Editing a minibinder against RuvA

The target is RuvA from Herpetosiphon aurantiacus, a subunit of the complex that drives Holliday junction branch migration. The site considered here combines strands, loops and a helix near its N-terminus with helices near its C-terminus, and offers both hydrophobic and charged side chains.

Target sequence: MIASVRGVVQLIGQDQVVIDVHGVGLAIAVPRTVLATIGAIGDTAQLYTHLHVREDMLALFGFSSPAQRALFELLLGVSGIGPKVALALLSAATPEELQHAIAREDITMLSKVPGIGKKTAARLVLELKGKFGVATISPQLSTNPGLLALNTELIDILTSLGYSTTEAQAALNALPADAPADTEERLRLALQYFGGV

The binder has 78 residues, forming two helices joined by a loop.

Starting sequence: SRAEEARAEYYRALRFALQFFRRFRRYRREFLARGPDDPEGVEEYLAKRRKARRIFRYLMRRQRELERVEAEEAAANQ

A model of the two together, with the target as the first chain:
């Protein structure tokens, strides 16, 4: 509903800011990383916002970039992660740092954030790993179910080793059209992509 | 020939590694779905992942060595 707010900084709190938009003071909950960059009272600022509407809560959350807002929205989709925990994650790390921690399956780092135990950190990795990039399915995979199964196994292997879904799909899309329907040979060819020929 | 022996050795290593990666993938899926109850479970997972990554890097090195040996033999036969 409300995608962004632009106005004069009226108040800077511990975990929120108030932005004056032509006489309307909007209280916006923000990560601590946004507080570091918002400027001073009296400055004009723009925040990318998420309106959170539940039966027992109406709250506006604000971010310094569309990427930070998008990551907040992804975090809310994970079981056991509500708005407070999602803000705590974004206060502890940049979007890039969080994406890297998730890709590396750094459960120890993630579980240090208040409100996140090791079970929630493992769920966060399970549900979000591979969601930060664009993934496309090759037309060859769409028309050959046996080939789809082989490439699905290889993607799972590559992503379990820490490659992104995008990198794994790129490697498999680079395979020759006549590559054998054999897991060993397709893995060998994928190794050529990552190691160079 | 040296190239034929190198290729056979490489494919044997590749086959062994693929079995390891399949076991690690199953273990990882179960670990992430269950979640560990203690720090030792997390540490065990991270140790197994480091081993899998070492095996993958080893294969990349062996593949480069095989390619080198094959190129040398092809050049010698020209």
């Amino acid at each position: 509903m409300i995608a962004s707010v632009r106005g004069v900084v009226q108040l800077i709190g511990q975990d929120q800011v108030v932005i004056d938009v032509h006489g309307v003071g909007l209280a916006i909950a923000v990560p601590r990383t946004v507080l570091a960059t918002i400027g001073a009272i009296g400055d004009t600022a723009q925040l990318y916002t998420h309106l959170h509407v539940r039966e027992d809560m109406l709250a506006l959350f604000g971010f310094s970039s569309p990427a930070q807002r998008a990551l907040f929205e992804l975090l809310l989709g994970v079981s056991g992660i509500g708005p407070k925990v999602a803000l705590a994650l974004l206060s502890a790390a940049t979007p890039e740092e969080l994406q890297h921690a998730i890709a590396r399956e750094d459960i120890t780092m993630l579980s240090k954030v208040p409100g996140i135990g090791k079970k929630t950190a493992a769920r966060l990795v399970l549900e979000l790993k591979g969601k930060f990039g664009v993934a496309t399915i090759s037309p060859q995979l769409s028309t050959n179910p046996g080939l789809l199964a082989l490439n699905t196994e290889l993607i799972d292997i590559l992503t379990s080793l820490g490659y992104s879904t995008t990198e794994a799909q790129a490697a498999l899309n680079a395979l020759p059209a006549d590559a054998p329907a054999d897991t060993e040979e397709r893995l060998r060819l994928a190794l050529q992509y990552f190691g160079g020929v | 020939s040296r190239a034929e022996e190198a290729r056979a050795e490489y494919y044997r290593a590749l086959r062994f590694a693929l079995q390891f990666f399949r076991r690690f993938r199953r273990y990882r899926r179960e670990f992430l779905a269950r979640g560990p109850d203690d720090p030792e479970g997390v540490e065990e997972y991270l140790a197994k992942r480091r081993k899998a990554r070492r095996i993958f890097r080893y294969l990349m090195r062996r593949q480069r060595e095989l390619e080198r040996v094959e190129a040398e033999e092809a050049a010698a036969n020209q």

Structures and effects on binding are all computed predictions, not measurements. Each mutant is built from the running best and compared with it, beginning with the starting design.

The first mutant is p.Arg53Val, in helix 2. The starting design has no reliable placement on RuvA, so Arg53 has no assignable partners. The complex is predicted to remain equally poor. The mutant cannot be placed either, and the starting design stays.

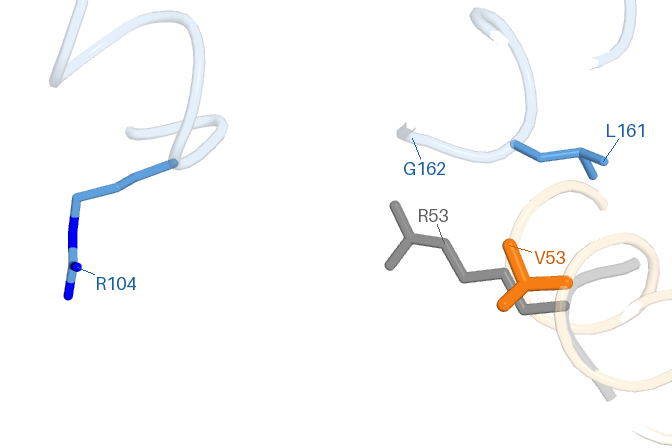
The p.Arg53Val edit near target Arg104, Leu161 and Gly162, with the old side chain gray, the new one orange and target residues blue. Dashes in these pictures mark polar contacts in a single prediction; only those that persist from model to model count as bonds in the text.

In p.Asp37Asn/p.Val42Gln/p.Glu67His, the loop and helix 2 change, again at positions without assignable contacts. This is predicted to stabilize the complex slightly, and it becomes the running best. Gln42 hydrogen-bonds to the backbone of target Gly39, Asn37 grazes target Gln14, and His67 has no consistent partner. Removing negative charge may suit the site's acidic residues, but the edits cannot be credited separately.

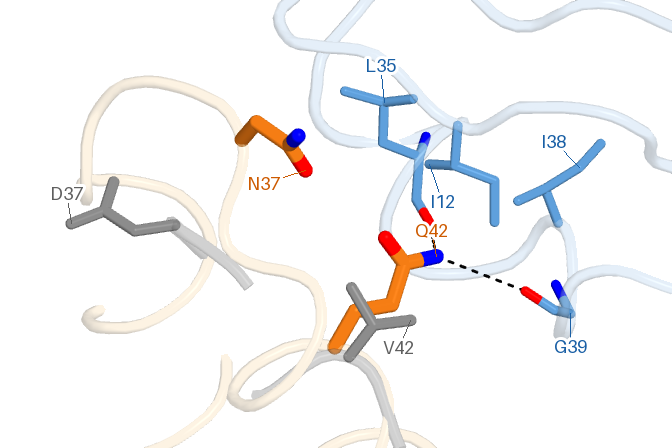
The p.Val42Gln/p.Asp37Asn edits near target Ile12, Leu35, Ile38 and Gly39, with the old binder overlaid on the new pose.

Next comes p.Arg15Lys/p.Arg53Ile. Arg15, in helix 1, forms a salt bridge with target Glu184, while Arg53 rests against target Leu161 and hydrogen-bonds to its backbone. Predicted stability hardly changes, and the edits are dropped. The mutant's placement is uncertain, so contacts cannot explain the tie.

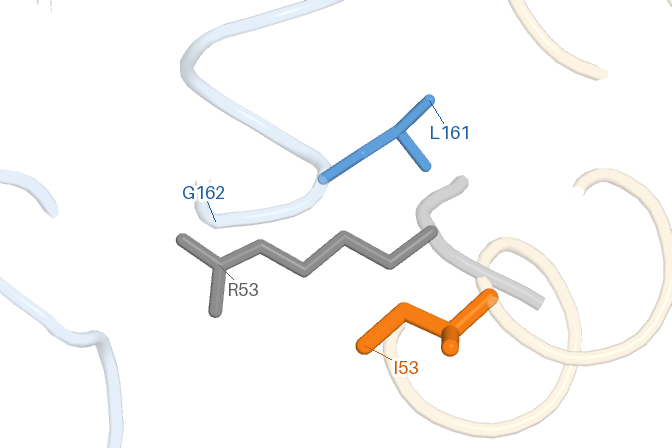
The p.Arg53Ile edit beside target Leu161 and Gly162.

Mutant p.Phe21Tyr/p.Gly41Leu alters a helix 1 ring that lies against target Ile157, Leu161 and Leu187, and a helix 2 glycine with no lasting contact. The pair is predicted to stabilize the complex and is kept. The binder shifts, putting Tyr21 against target Asp156, Ile157 and Ser160, while Leu41 stays unengaged. Binder Arg28 gains a salt bridge to target Asp156 and a hydrogen bond to Ser160, and binder Arg25 switches from target Asp156 to Glu153. Tyrosine's hydroxyl may favor this more polar setting, and replacing glycine may stiffen the helix.

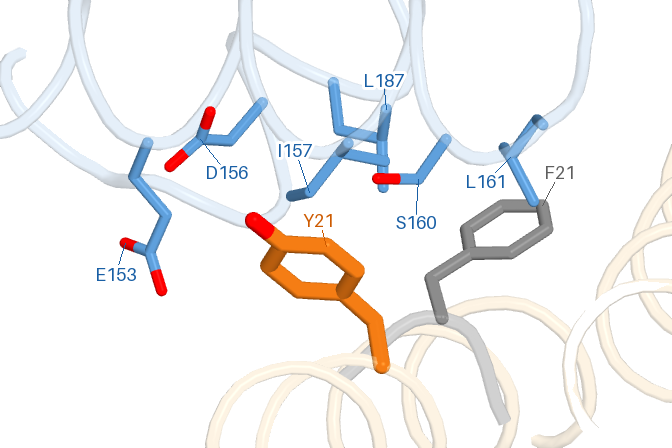
The p.Phe21Tyr edit among target Asp156, Ile157, Ser160, Leu161 and Leu187.

The single edit p.Leu32Tyr replaces a residue late in helix 1 that has no regular target partner. It is predicted to stabilize the complex and is carried forward. In a shifted pose, Tyr32 leans on target Ala36 and hydrogen-bonds to the backbone of Gly39. The gain belongs to this edit, probably because a longer, hydroxyl-tipped side chain can reach the target's N-terminal region.

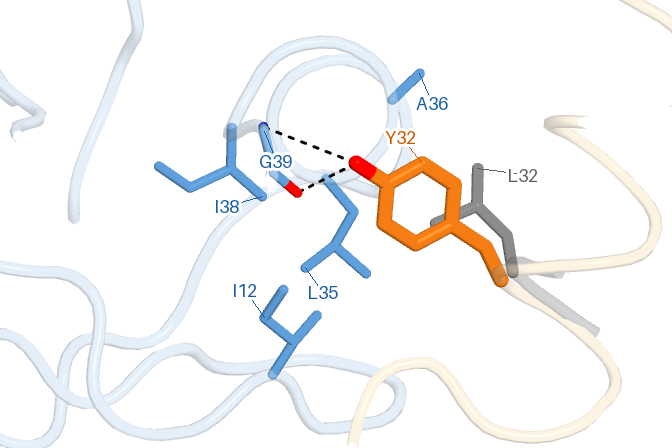
The p.Leu32Tyr edit near target Leu35, Ala36 and Gly39, with the old binder overlaid on the new pose.

In p.Leu14Tyr/p.Leu18Asn/p.Asn37Ser, both helix 1 leucines start against target Glu184 and Leu187, with Leu18 also meeting target Thr183. Asn37 by now hydrogen-bonds to the backbone of target Ile12. The mutant is predicted to destabilize the complex greatly and is discarded. No dependable pose emerges. A bulky ring and a polar amide may spoil the hydrophobic fit around target Leu187, though the loop edit could contribute.

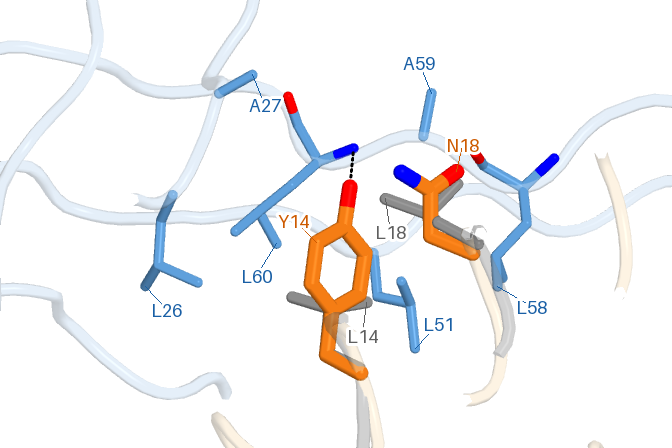
The p.Leu14Tyr/p.Leu18Asn edits near target Leu26, Leu51, Leu58 and Leu60, with the old binder overlaid on the new pose.

Mutant p.Arg28His/p.His67Leu replaces the arginine bonded to target Asp156 and Ser160, and a histidine now touching target Val197. A large destabilization is predicted, so the running best stands. The binder can no longer be placed with confidence. Histidine, shorter and mostly uncharged, is probably a poor substitute for arginine beside aspartate, but the effect of Leu67 is not separated.

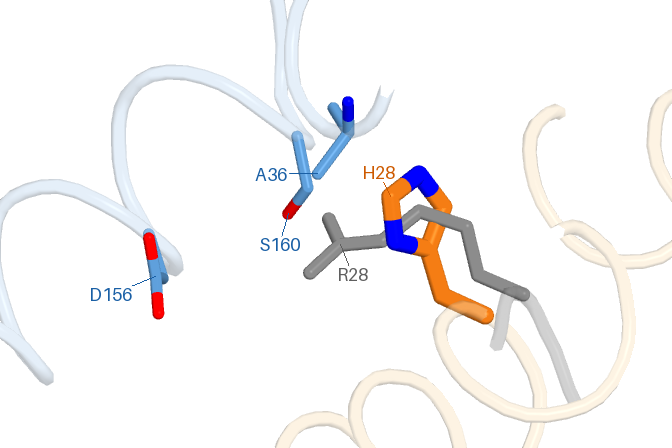
The p.Arg28His edit with target Ala36, Asp156 and Ser160.

With p.Tyr11Trp/p.Leu18Glu/p.Arg49Ser, both helices change. Tyr11 hydrogen-bonds to target Glu185 and Arg188, Leu18 sits against target Thr183, Glu184 and Leu187, and Arg49 forms a salt bridge with target Asp43. These edits are predicted to destabilize the complex severely and are rejected. New contacts are uncertain. Glu18 would plausibly repel target Glu184, while tryptophan lacks tyrosine's hydroxyl and serine cannot form a salt bridge.

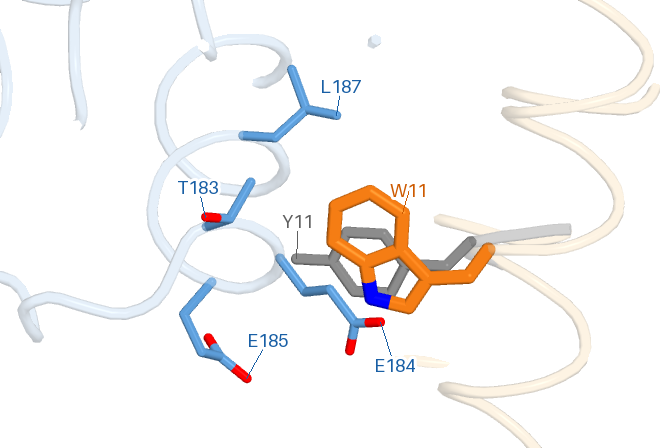
The p.Tyr11Trp edit near target Thr183, Glu184, Glu185 and Leu187, with the old binder overlaid on the new pose.

Consider p.Arg25Lys/p.Phe56Arg/p.Leu66Trp. Arg25 now only brushes target Glu153 and Asp156. In helix 2, Phe56 lies against target Ile157, Leu161 and Leu187, and Leu66 has no persistent partner. The combination is predicted to stabilize the complex and becomes the running best. The pose moves, and Arg56 lies along target Leu161 and Tyr163, hydrogen-bonding to the backbone of Gly162. Lys25 and Trp66 make only glancing contact, while binder Tyr21 and Phe24 settle against target Ser160. Arginine may suit this target loop by combining a nonpolar stem with a polar tip, although it is not tested alone.

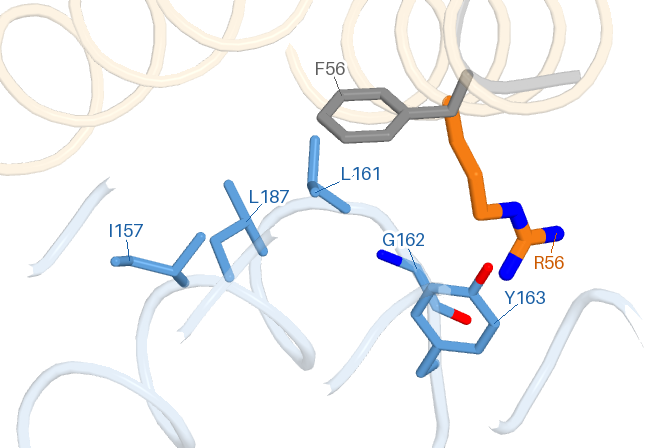
The p.Phe56Arg edit among target Ile157, Leu161, Gly162, Tyr163 and Leu187.

The edit p.Ala33Asp changes a helix 1 residue with no sustained target contact. It is predicted to leave stability about the same and is not kept. Some contacts rearrange elsewhere, but Asp33 also finds no partner, which probably explains the tolerance.

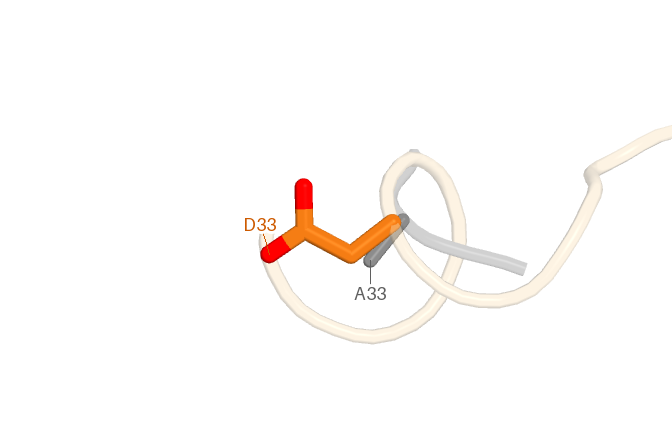
The p.Ala33Asp edit, with the old binder overlaid on the new pose and no target residue close enough to draw.

In p.Tyr21Ala/p.Pro36Leu, the tyrosine hydrogen-bonds to target Asp156 and contacts Ile157 and Ser160, while the loop proline touches target Gln14. The predicted effect is roughly neutral, and neither edit is retained. After a shift, Ala21 meets target Ile157 and Leu161, and Leu36 meets target Ile12. Binder Arg28 loses its bonds to target Asp156 and Ser160, but new salt bridges from binder Arg22 and Lys25 to target Glu153 and Asp156, respectively, may compensate.

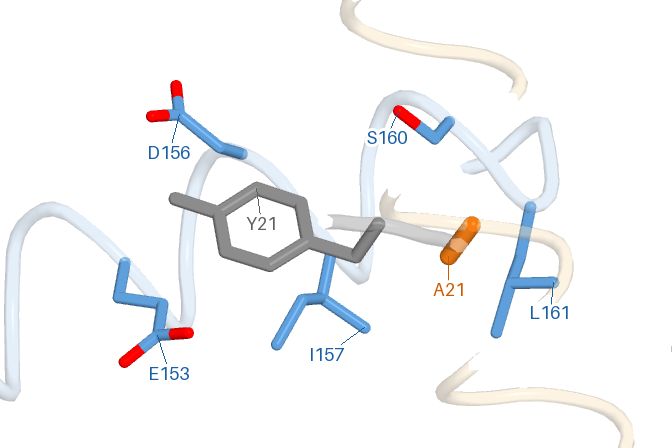
The p.Tyr21Ala edit with target Glu153, Asp156, Ile157, Ser160 and Leu161.

Mutant p.Arg28Asn/p.Asn37Leu/p.Gln63Asn revisits the arginine paired with target Asp156 and Ser160. Asn37 skims target Gln14, and Gln63, in helix 2, hydrogen-bonds to the backbone of target Leu191. Together the edits are predicted to destabilize the complex sharply, and they are dropped. The pose becomes unreliable. The shorter side chains at 28 and 63 may both fall short of their former partners.

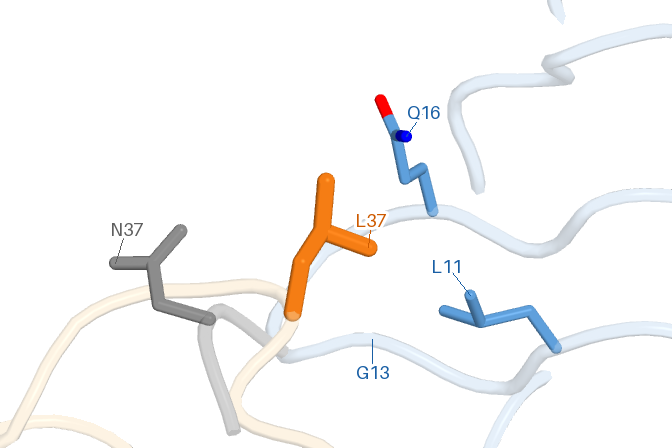
The p.Asn37Leu edit near target Leu11, Gly13 and Gln16, with the old binder overlaid on the new pose.

For p.Pro36Gly/p.Asn37Thr/p.Glu70Arg, both loop residues begin at target Gln14, Asn37 only lightly, while Glu70 in helix 2 is unengaged. Little change in stability is predicted, so the running best remains. Thr37 rests on target Gln14, perhaps standing in for the proline, and neither Gly36 nor Arg70 holds a contact.

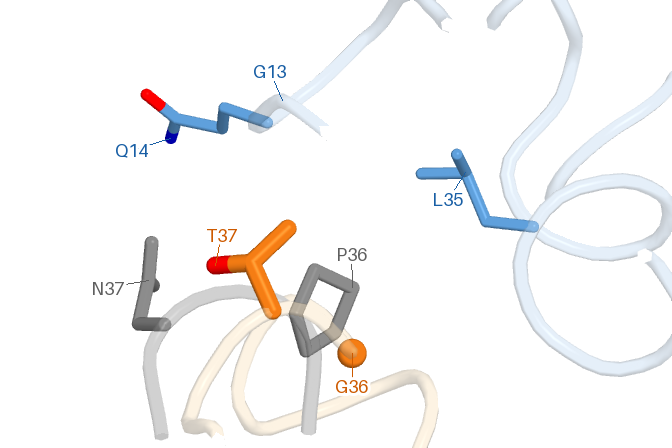
The p.Asn37Thr/p.Pro36Gly edits near target Gly13, Gln14 and Leu35, with the old binder overlaid on the new pose.

The pair p.Pro36Gly/p.Arg49Gln replaces the proline at target Gln14 and an arginine now hydrogen-bonded to the backbone of target Ala36. The complex is predicted to be about as stable as before, and the pair is set aside. In a shifted pose, Gln49 hydrogen-bonds to target Asp43 and the backbone of Ala40, while Gly36 brushes target Leu11, Ile12 and Ile41. This looks like an even exchange of contacts.

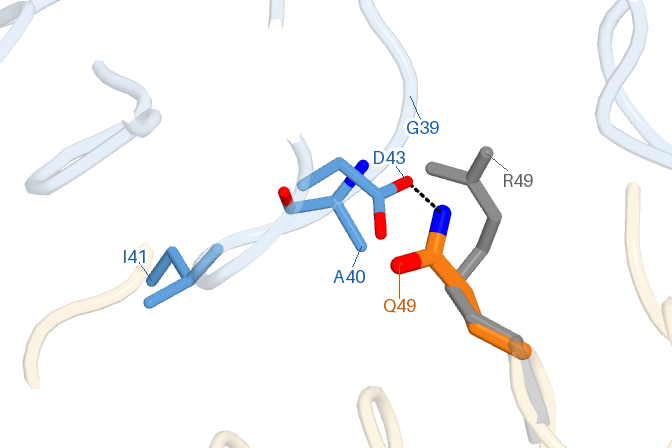
The p.Arg49Gln edit near target Gly39, Ala40, Ile41 and Asp43, with the old binder overlaid on the new pose.

In p.Phe24Asn/p.Gln63Trp, the phenylalanine starts against target Ser160, and the glutamine bonds to the backbone of target Leu191. The mutant is predicted to destabilize the complex strongly and is rejected. Trp63 reaches target Gln192, Gly195 and Val197, but Asn24 has no stable contact. Binder Tyr21 and Arg28 lose contacts with target Ser160, and binder Met60 leaves target Leu191. The new ring's packing apparently cannot repay these losses, for which either edit could be responsible.

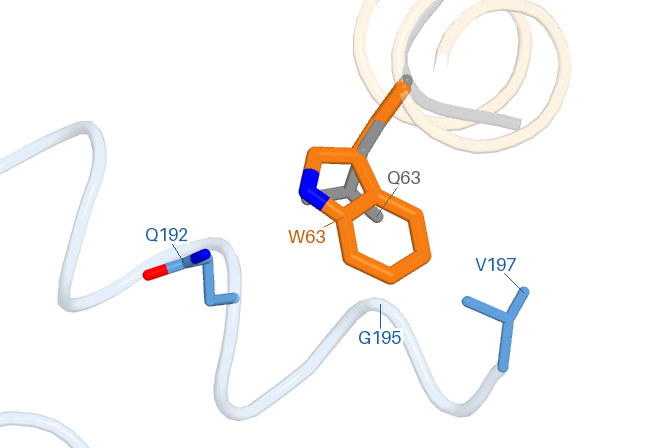
The p.Gln63Trp edit beside target Gln192, Gly195 and Val197.

Mutant p.Leu46Arg/p.Arg49Gln changes a helix 2 leucine without a regular partner, and the arginine bonded to the backbone of target Ala36. It is predicted to stabilize the complex and is kept. Arg46 hydrogen-bonds to the backbone of target Ile41, and Gln49 to target Asp43. Since Gln49 brings no predicted gain alongside Gly36, the benefit probably comes from Arg46 or from the pairing.

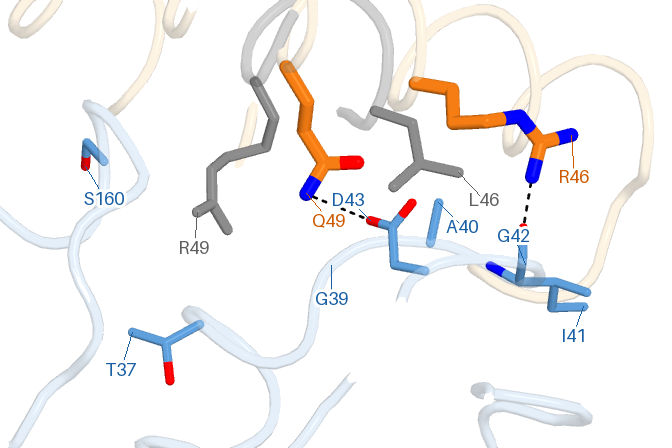
The p.Leu46Arg/p.Arg49Gln edits near target Gly39, Ala40, Ile41 and Asp43.

This mutant is the best overall, carrying p.Phe21Tyr/p.Arg25Lys/p.Leu32Tyr/p.Asp37Asn/p.Gly41Leu/p.Val42Gln/p.Leu46Arg/p.Arg49Gln/p.Phe56Arg/p.Leu66Trp/p.Glu67His. These edits are predicted to stabilize the complex greatly relative to the start, though confidence in the modeled interface is only moderate.

Final sequence: SRAEEARAEYYRALRFALQFYRRFKRYRREFYARGPNDPELQEEYRAKQRKARRIRRYLMRRQREWHRVEAEEAAANQ

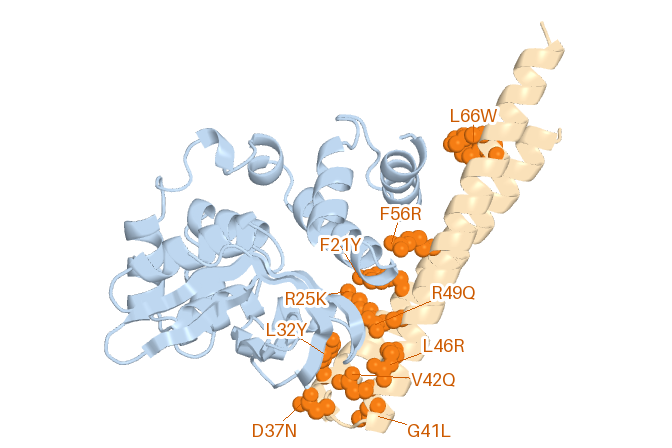
The whole final complex, with the target pale blue, the binder pale orange and side chains that differ from the start as orange spheres.

Against RuvA's C-terminal helices, the predictions favor hydrophobic packing bordered by polar bonds. Binder Leu14 and Leu18 cover target Leu187, flanked by binder Arg15 at target Glu184 and binder Tyr11 at target Glu185 and Arg188. Target Asp156 and Ser160 appear to suit a long cation at binder position 28, with aromatic rings at 21 and 24, although one rearranged mutant tolerates alanine at 21. From helix 2, Arg56 reaches the backbone of target Gly162, while Leu59, Met60 and Gln63 gather around target Leu191.

At the target's N-terminal region, the predictions favor long hydrogen-bonding side chains: binder Tyr32, the only gain traced to a single edit, and Arg46 with Gln49. Binder positions 33 and 36 appear tolerant. The predictions argue against polar or acidic residues at 18, a bulkier ring at 14, shorter side chains at 28, and replacing Phe24 or Gln63, though each of these warnings rests on mutants with several edits.